A nanobody against a putative oxidoreductase from Actinomycetes

The target was a putative oxidoreductase from Actinomycetes, or possibly one domain of it: MATSVELLGPIREVGLPEGRIRYHERGEGPPIVFVHGIIANADVWRHIVPALAQRYRCITPDWPLGEHVLPMRVGTDFSLFGLADLVDRMLAALVLNEVTMVGNDTGGAICQAVAALHPKRLARLVLTPCEAFDNFLPLPIKHLQMFGRTPAGLMGASR

The starting binder was this nanobody, numbered sequentially along its chain: QVQLVETGGGLVQAGGSLRLSCAASGNISSLNFVGWYRQAPGKQRELVAAILRSGETGYADSVQGRFTISRDNAKNAVYLQMNSLTPEDTAVYFCNALLVVPIIEGRFYLYWGQGTQVTVSS

This is the structural model for those sequences.
Amino acid sequence: MATSVELLGPIREVGLPEGRIRYHERGEGPPIVFVHGIIANADVWRHIVPALAQRYRCITPDWPLGEHVLPMRVGTDFSLFGLADLVDRMLAALVLNEVTMVGNDTGGAICQAVAALHPKRLARLVLTPCEAFDNFLPLPIKHLQMFGRTPAGLMGASR
Amino acid sequence: QVQLVETGGGLVQAGGSLRLSCAASGNISSLNFVGWYRQAPGKQRELVAAILRSGETGYADSVQGRFTISRDNAKNAVYLQMNSLTPEDTAVYFCNALLVVPIIEGRFYLYWGQGTQVTVSS
Repeated sequence: MATSVELLGPIREVGLPEGRIRYHERGEGPPIVFVHGIIANADVWRHIVPALAQRYRCITPDWPLGEHVLPMRVGTDFSLFGLADLVDRMLAALVLNEVTMVGNDTGGAICQAVAALHPKRLARLVLTPCEAFDNFLPLPIKHLQMFGRTPAGLMGASR
Repeated sequence: QVQLVETGGGLVQAGGSLRLSCAASGNISSLNFVGWYRQAPGKQRELVAAILRSGETGYADSVQGRFTISRDNAKNAVYLQMNSLTPEDTAVYFCNALLVVPIIEGRFYLYWGQGTQVTVSS
């Protein structure tokens, strides 16, 4: 079985006021930042990142949503708005612009809050589960269709 | 294009209540995120409350427990119920909406209303 490092890329860390965030990085090109749901971690993306990383710089953080290894500092704001601010601080720390954000479950809510509060660094949102349309990324988008076998409410297939 | 129109602003005594309404030209239930922002003189605009298409809500710490956002699909409107108002709540309140369009590669659009003044007197 391939490891998370083999599928998602090398482990890195970034220091933020809230604490350190562990993430994987794989591929080059326009950045995609993934936001997993509660009681999950970056490993949920293991089946789609290898294909997307052929064209995109894929960044898969372990967000502080229950299965993160690195603890956050005491007093960290885990509300929807606090998490959106945390995400934006990570984008700033990595100097990311024109970001496509991909969110699953609660991660989708966080992505929407990031777009509403901090749209400047974002270019696109991909919300899973999403309705019947799956054409919003080039060819590797078919891999998002595979999500329908794992998280509730994933997109229907359409080409 | 979505047009948003705010109503319900006005002058109210401290401790009082107001209910703001945001009416949309399109189907408000199709918007991914509807939020209320406020901007006091000399300050940056801040998001105070939001409701997602799923029904999930969020609030700024400064209004938590006093403000309630809700959506009424039958009236095609989003409301902000503001209770226990203080002079620090004085601001222009704006309705904002986020629309994500998956067919156009996940592009998103933000729409703004023109704002409604809320003034809380001591």

The site on the target was largely nonpolar. It combined a helical face, which included L80, F81, A109, Q112, A113 and A115 through L117, with a loop carrying P119, L122 and A123 and a strand running from R124 to L127.

Every structure here was modelled, and every verdict on binding is a prediction from those models rather than a measurement. Each candidate was made from the best design so far, which we'll call the baseline, and compared with it.

Let's begin with F33L and L98I. The nanobody's F33, in CDR1, lay against target Q112, A113 and A116, and its L98, in CDR3, against target Q112 and A115. In simulations of the complex, this candidate was predicted to bind less favorably than the baseline. It had no reliable placement on the target. Both mutations kept the greasy character but changed the shape, so fit may have mattered, though neither can be blamed alone.

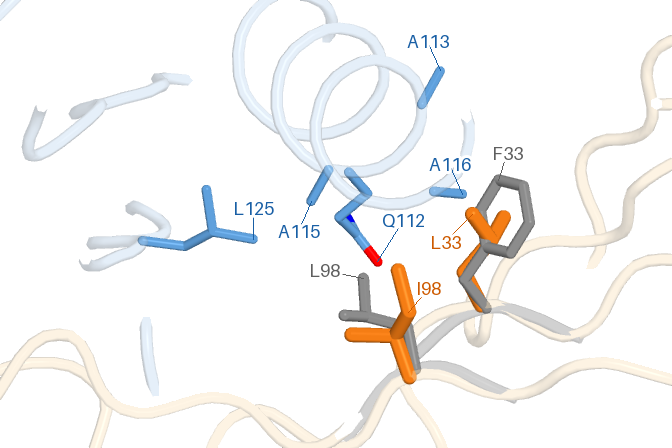
F33L and L98I are laid onto the earlier pose near target Q112, A113, A115 and A116, with old side chains gray, new ones orange and target residues blue. The close-ups each come from a single predicted structure, whose polar contacts are dashed; the description keeps to bonds found in a majority of the models.

Next came F108P. This CDR3 phenylalanine nestled among target A115, P119, L122, A123 and R124. Under F108P, predicted binding was worse, and the model could not settle on a complex. Proline probably left much of that hollow empty while also constraining the loop.

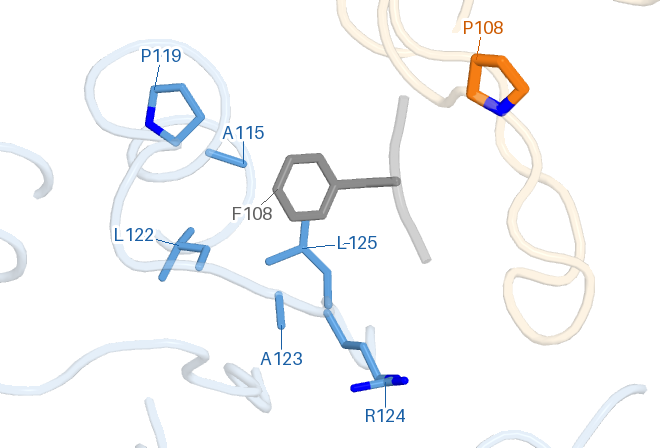
F108P is laid onto the earlier pose near target A115, P119 and L122 through L125.

Its CDR3 neighbor, Y109, had no consistent contact with the target, and the next candidate was Y109P. Relative to the baseline, predicted binding deteriorated, with no dependable pose. Lost contacts cannot explain that. Proline lacks a backbone NH and restricts the chain, so it may have distorted the loop that presented F108.

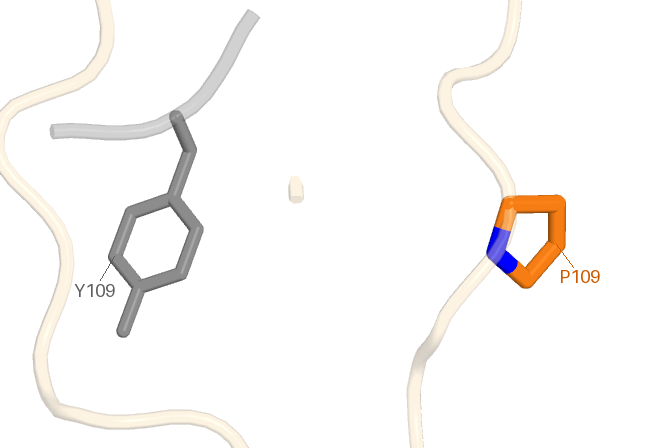
Y109P is laid onto the earlier pose, with no target residue close enough to draw.

Then we had N32T, G58E and L110M together. N32 in CDR1 grazed target Q112 and L127, G58 in CDR2 grazed target L80 and F81, and L110 in CDR3 rested on target P119. The computed verdict was a probable impairment, and the placement was uncertain. A charged glutamate beside two nonpolar residues is one suspect, but it was never tested alone.

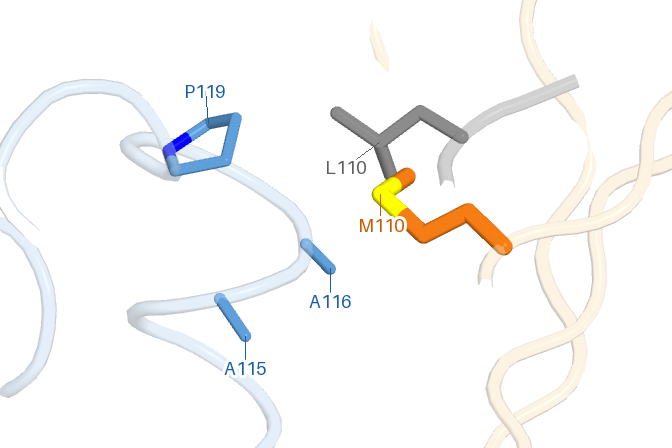
L110M is shown with target A115, A116 and P119.

G106L changed a CDR3 glycine whose backbone hydrogen-bonded to the backbone of target L125. In the simulations, this candidate was predicted to bind less favorably than the baseline. No trustworthy complex emerged, and a bulky, greasy side chain may have been hard to accommodate where the two backbones met.

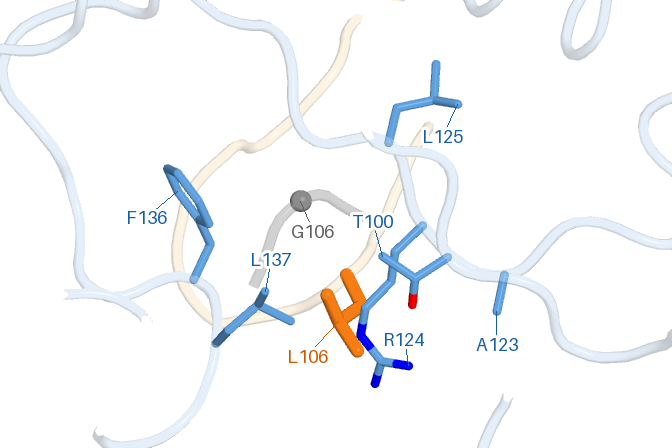
G106L is laid onto the earlier pose near target A123, R124 and L125.

Over in CDR2, E56M replaced a glutamate that only brushed target A109. With this mutation, predicted binding was far better, and the candidate became the baseline. Methionine settled against target A109, although the nanobody's E105 lost its salt bridge to target R124. The likely gain came from putting a flexible, nonpolar chain against an alanine, and perhaps from removing a negative charge near target E131.

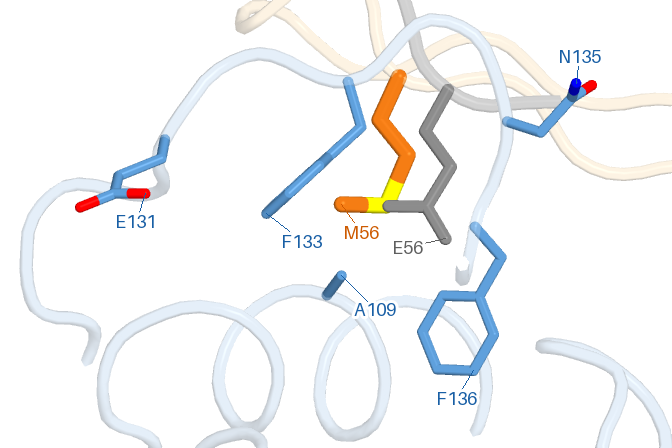
E56M is shown with target A109, E131, F133, N135 and F136.

With M56 in place, the next candidate combined F33Y with Y59Q. F33 covered target Q112, A113 and A116, while Y59 in CDR2 skimmed target F81. Predicted binding deteriorated sharply. Q59 still skimmed target F81, and framework Y37 gained contact with target L117, but both Y33 and the nanobody's L52 lost their hold on target Q112. The added hydroxyl may have disturbed a snug fit, though the mutation at 59 could also have contributed.

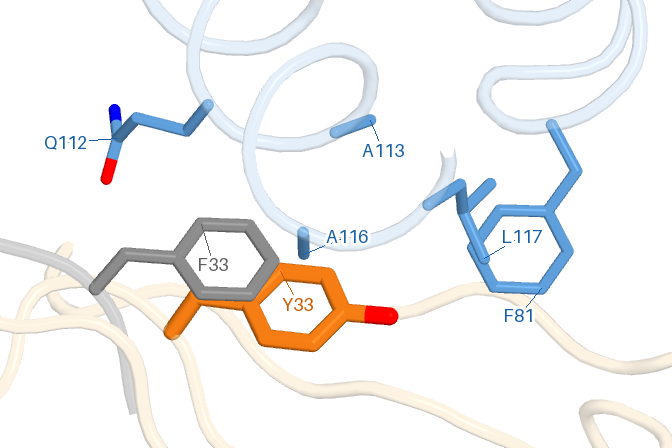
F33Y is shown with target F81, Q112, A113, A116 and L117.

M56N and L98F followed, changing the methionine on target A109 and the leucine on target Q112 and A115. The prediction was a probable impairment, and a large one. The model found no convincing pose. Asparagine may have given up the nonpolar contact, or phenylalanine may have crowded the helix, or both.

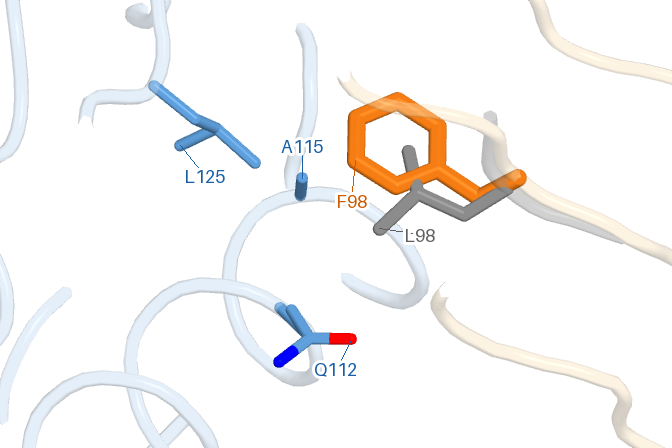
L98F is laid onto the earlier pose near target Q112, A115 and L125.

Now consider L52I, I103L and L110F. L52 in CDR2 touched target A109 and Q112, I103 in CDR3 made no lasting contact, and L110 sat on target P119. In simulations, this candidate was predicted to bind far less favorably than the baseline and could not be placed with confidence. All three mutations were hydrophobic swaps, which suggests that hydrophobicity alone was not enough.

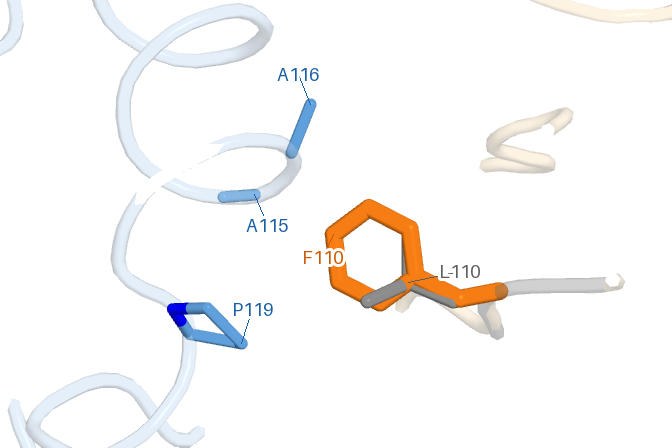
L110F is laid onto the earlier pose near target A115, A116 and P119.

Another trio was L31F, L52W and V100I. L31 in CDR1 had no regular partner on the target, L52 met target A109 and Q112, and V100 in CDR3 lay on target L125 and L127. Under these mutations, predicted binding was better, and all three were carried forward. W52 kept the leucine's partners, reached target L80 and hydrogen-bonded to the backbone of target A109. I100 kept the valine's partners, and F31 stayed clear of the interface. Meanwhile, F33 lost its packing with target Q112, and M56 with target A109. Tryptophan, with its broad ring and NH donor, is a plausible source of the gain, but it was not isolated.

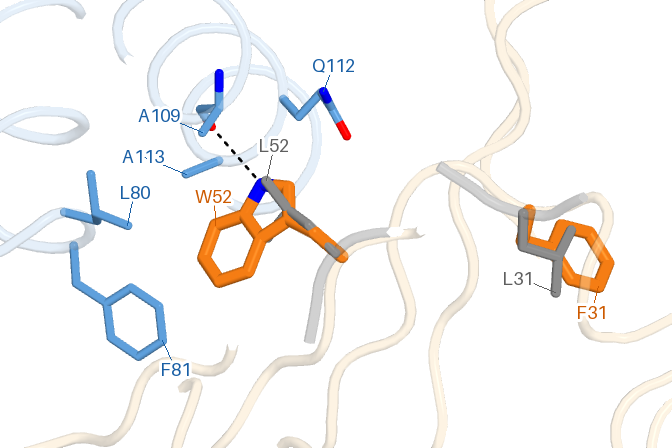
L52W and L31F are shown with target L80, F81, A109, Q112 and A113.

From there, I100N changed the CDR3 residue lying across target L125 and L127. Relative to the baseline, predicted binding deteriorated greatly, and no reliable complex formed in the model. Valine and isoleucine had both suited those leucines, whereas a polar amide would likely shed water there without finding hydrogen bonds in return.

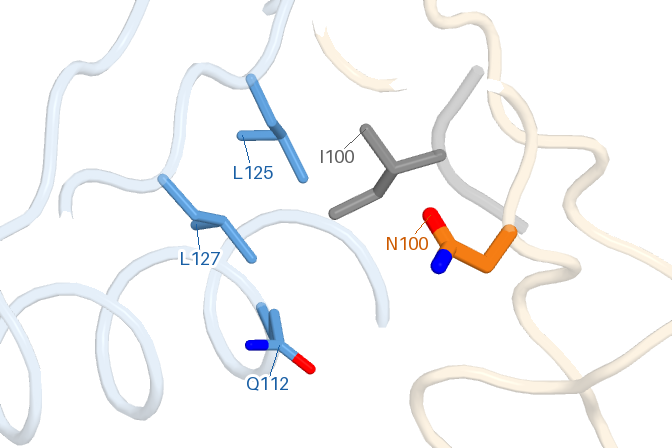
I100N is laid onto the earlier pose near target Q112, L125 and L127.

G106V and F108W came as a pair in CDR3. G106 made the backbone bond to target L125, and F108 touched target A115, P119 and L122 through L125. The computed result was a probable large impairment, with the pose unresolved. Branched valine might have hindered the backbone pairing, or tryptophan might have overfilled the hollow.

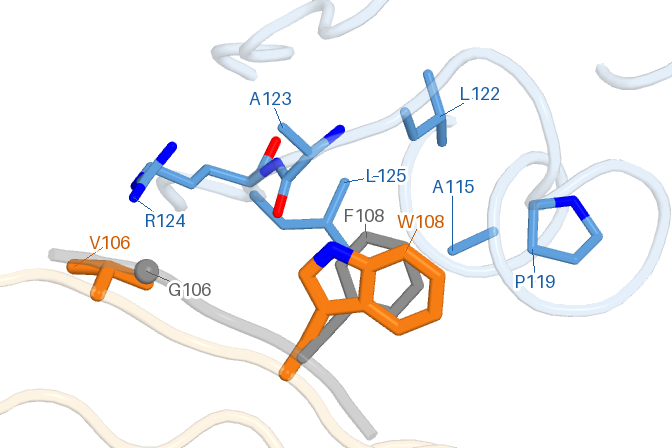
F108W and G106V are laid onto the earlier pose near target A115, P119 and L122 through L125.

The next pair was G58A and G106D. G58 in CDR2 made only glancing contact with target F81, and G106 was bonded to the backbone of target L125. In simulations, this candidate was predicted to bind more favorably, and it became the baseline. A58 now pressed on target F81, while D106 kept the backbone bond and added contact with target V126. Elsewhere, F33 regained target Q112, and framework Y37 and A60 engaged target L117 and F81 respectively, though M56 eased away from target L80. The new methyl may have filled a small gap, and aspartate may have suited the neighborhood of positively charged target R124. The credit cannot be divided, but glycine was evidently not essential at 106.

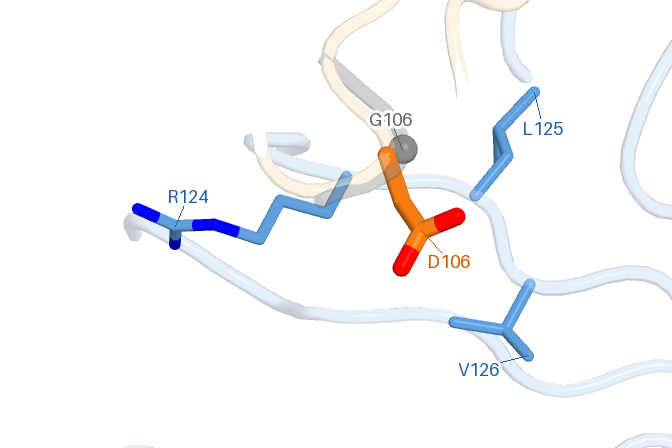
G106D is shown with target R124, L125 and V126.

A58I then enlarged the CDR2 alanine that sat on target F81. With this mutation, predicted binding was far worse. Isoleucine touched target L80, F81 and F136, but the nanobody's A60 lost contact with target F81. The larger side chain probably wedged the surfaces apart, so reaching more residues did not mean fitting better.

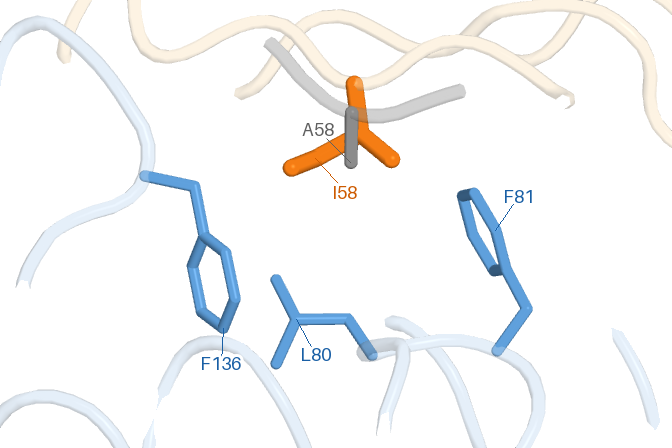
A58I is shown with target L80, F81 and F136.

Back in CDR1, F33H changed the ring lying over target Q112, A113 and A116. Predicted binding deteriorated steeply, and the model offered no dependable placement. Histidine is smaller and more polar, and probably made a poor cover for two alanines. The earlier leucine and tyrosine candidates, though each had a second mutation, also fit a preference for phenylalanine.

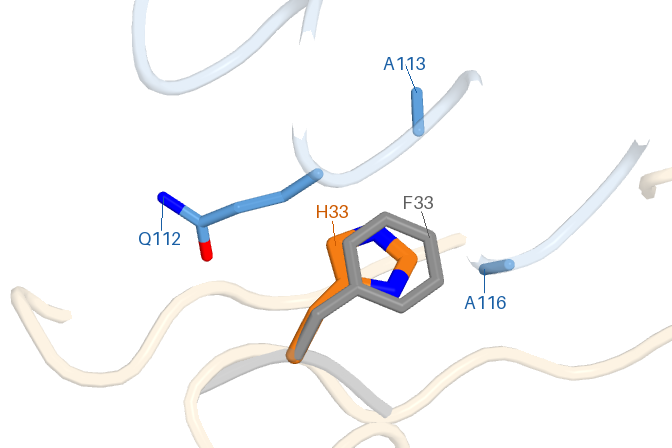
F33H is laid onto the earlier pose near target Q112, A113 and A116.

A58G, I100Y and L110N were tried together. The nanobody's A58 touched target F81, its I100 touched target L125 and L127, and its L110 touched target A116 and P119. The prediction was a probable severe impairment, with no secure pose. Three nonpolar contacts had been altered by shrinking, enlarging or adding polarity, and any of them could have been responsible.

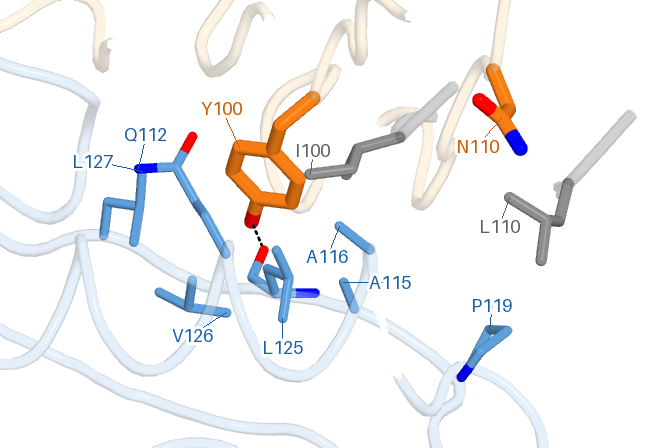
I100Y and L110N are shown with target A116, P119, L125 and L127.

F108V returned to the CDR3 ring seated among target A115, P119 and L122 through L125. In simulations, this candidate was predicted to bind far less favorably than the baseline, and its position on the target was uncertain. Like proline, valine was probably too short to fill the space.

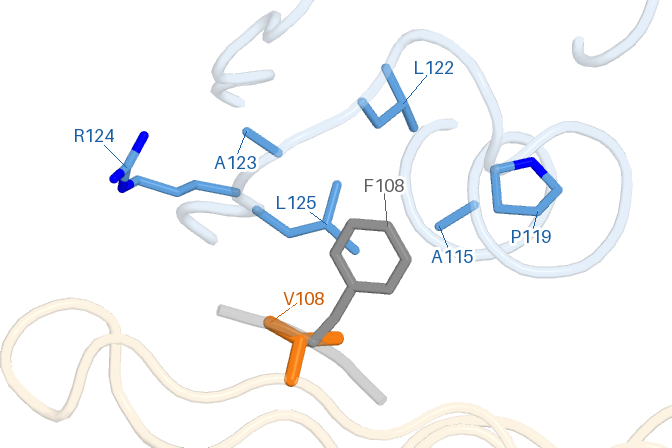
F108V is laid onto the earlier pose near target A115, P119 and L122 through L125.

Then came W52T, M56L and R107Q. W52 lay against target L80, A109 and Q112 and bonded to the backbone of target A109. M56 lightly touched target L80, A109 and D134, and R107 in CDR3 sat near the like charge of target R124. Under these mutations, predicted binding was far worse. T52 only grazed target A109 and Q112, L56 grazed target A109, and Q107 grazed target A123 and R124. The nanobody's A58 gained target L80, but Y37 lost its packing on target L117, and N96 and L110 lost their contacts with target A116. Losing the tryptophan probably outweighed any relief of charge repulsion, although the mutations were not separated.

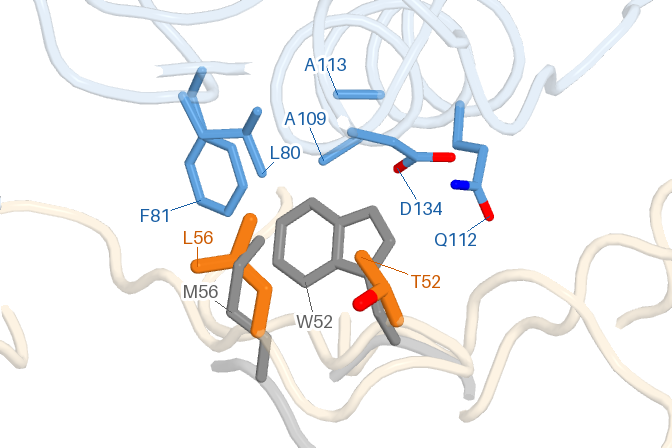
W52T and M56L are shown with target L80, F81, A109, Q112, A113 and D134.

The best design overall was therefore the one that carried L31F, L52W, E56M, G58A, V100I and G106D. It had a confidently modelled interface and was predicted to bind far better than the start. Here is its sequence: QVQLVETGGGLVQAGGSLRLSCAASGNISSFNFVGWYRQAPGKQRELVAAIWRSGMTAYADSVQGRFTISRDNAKNAVYLQMNSLTPEDTAVYFCNALLIVPIIEDRFYLYWGQGTQVTVSS

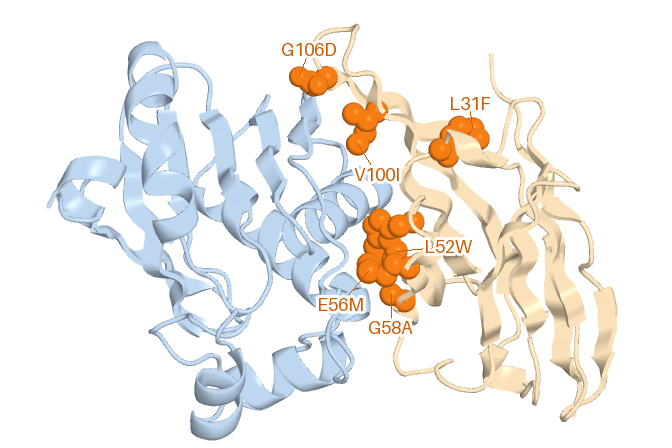
The whole final complex is shown with the target pale blue, the nanobody pale orange and the side chains that differ from the start as orange spheres.

So what does this target want from a binder? On its helical face, the predictions favor phenylalanine at nanobody position 33, tryptophan at 52, methionine rather than glutamate at 56, and a small alanine at 58. The framework supported these, with L47 on target F81 and L117 and Y37 bonded to the backbone of target A116. In CDR3, the predictions favor keeping leucines at 98 and 110, a branched aliphatic residue at 100, and phenylalanine at 108 to fill the hollow beside target P119. At 106 they favor a preserved backbone bond to target L125, which glycine and aspartate both provided. Several of these preferences rest on grouped mutations. The clearest things to avoid, in these models, are polar replacements at 33 and 100, smaller residues at 108, proline at 109, and bulky hydrophobic side chains at 58 and 106.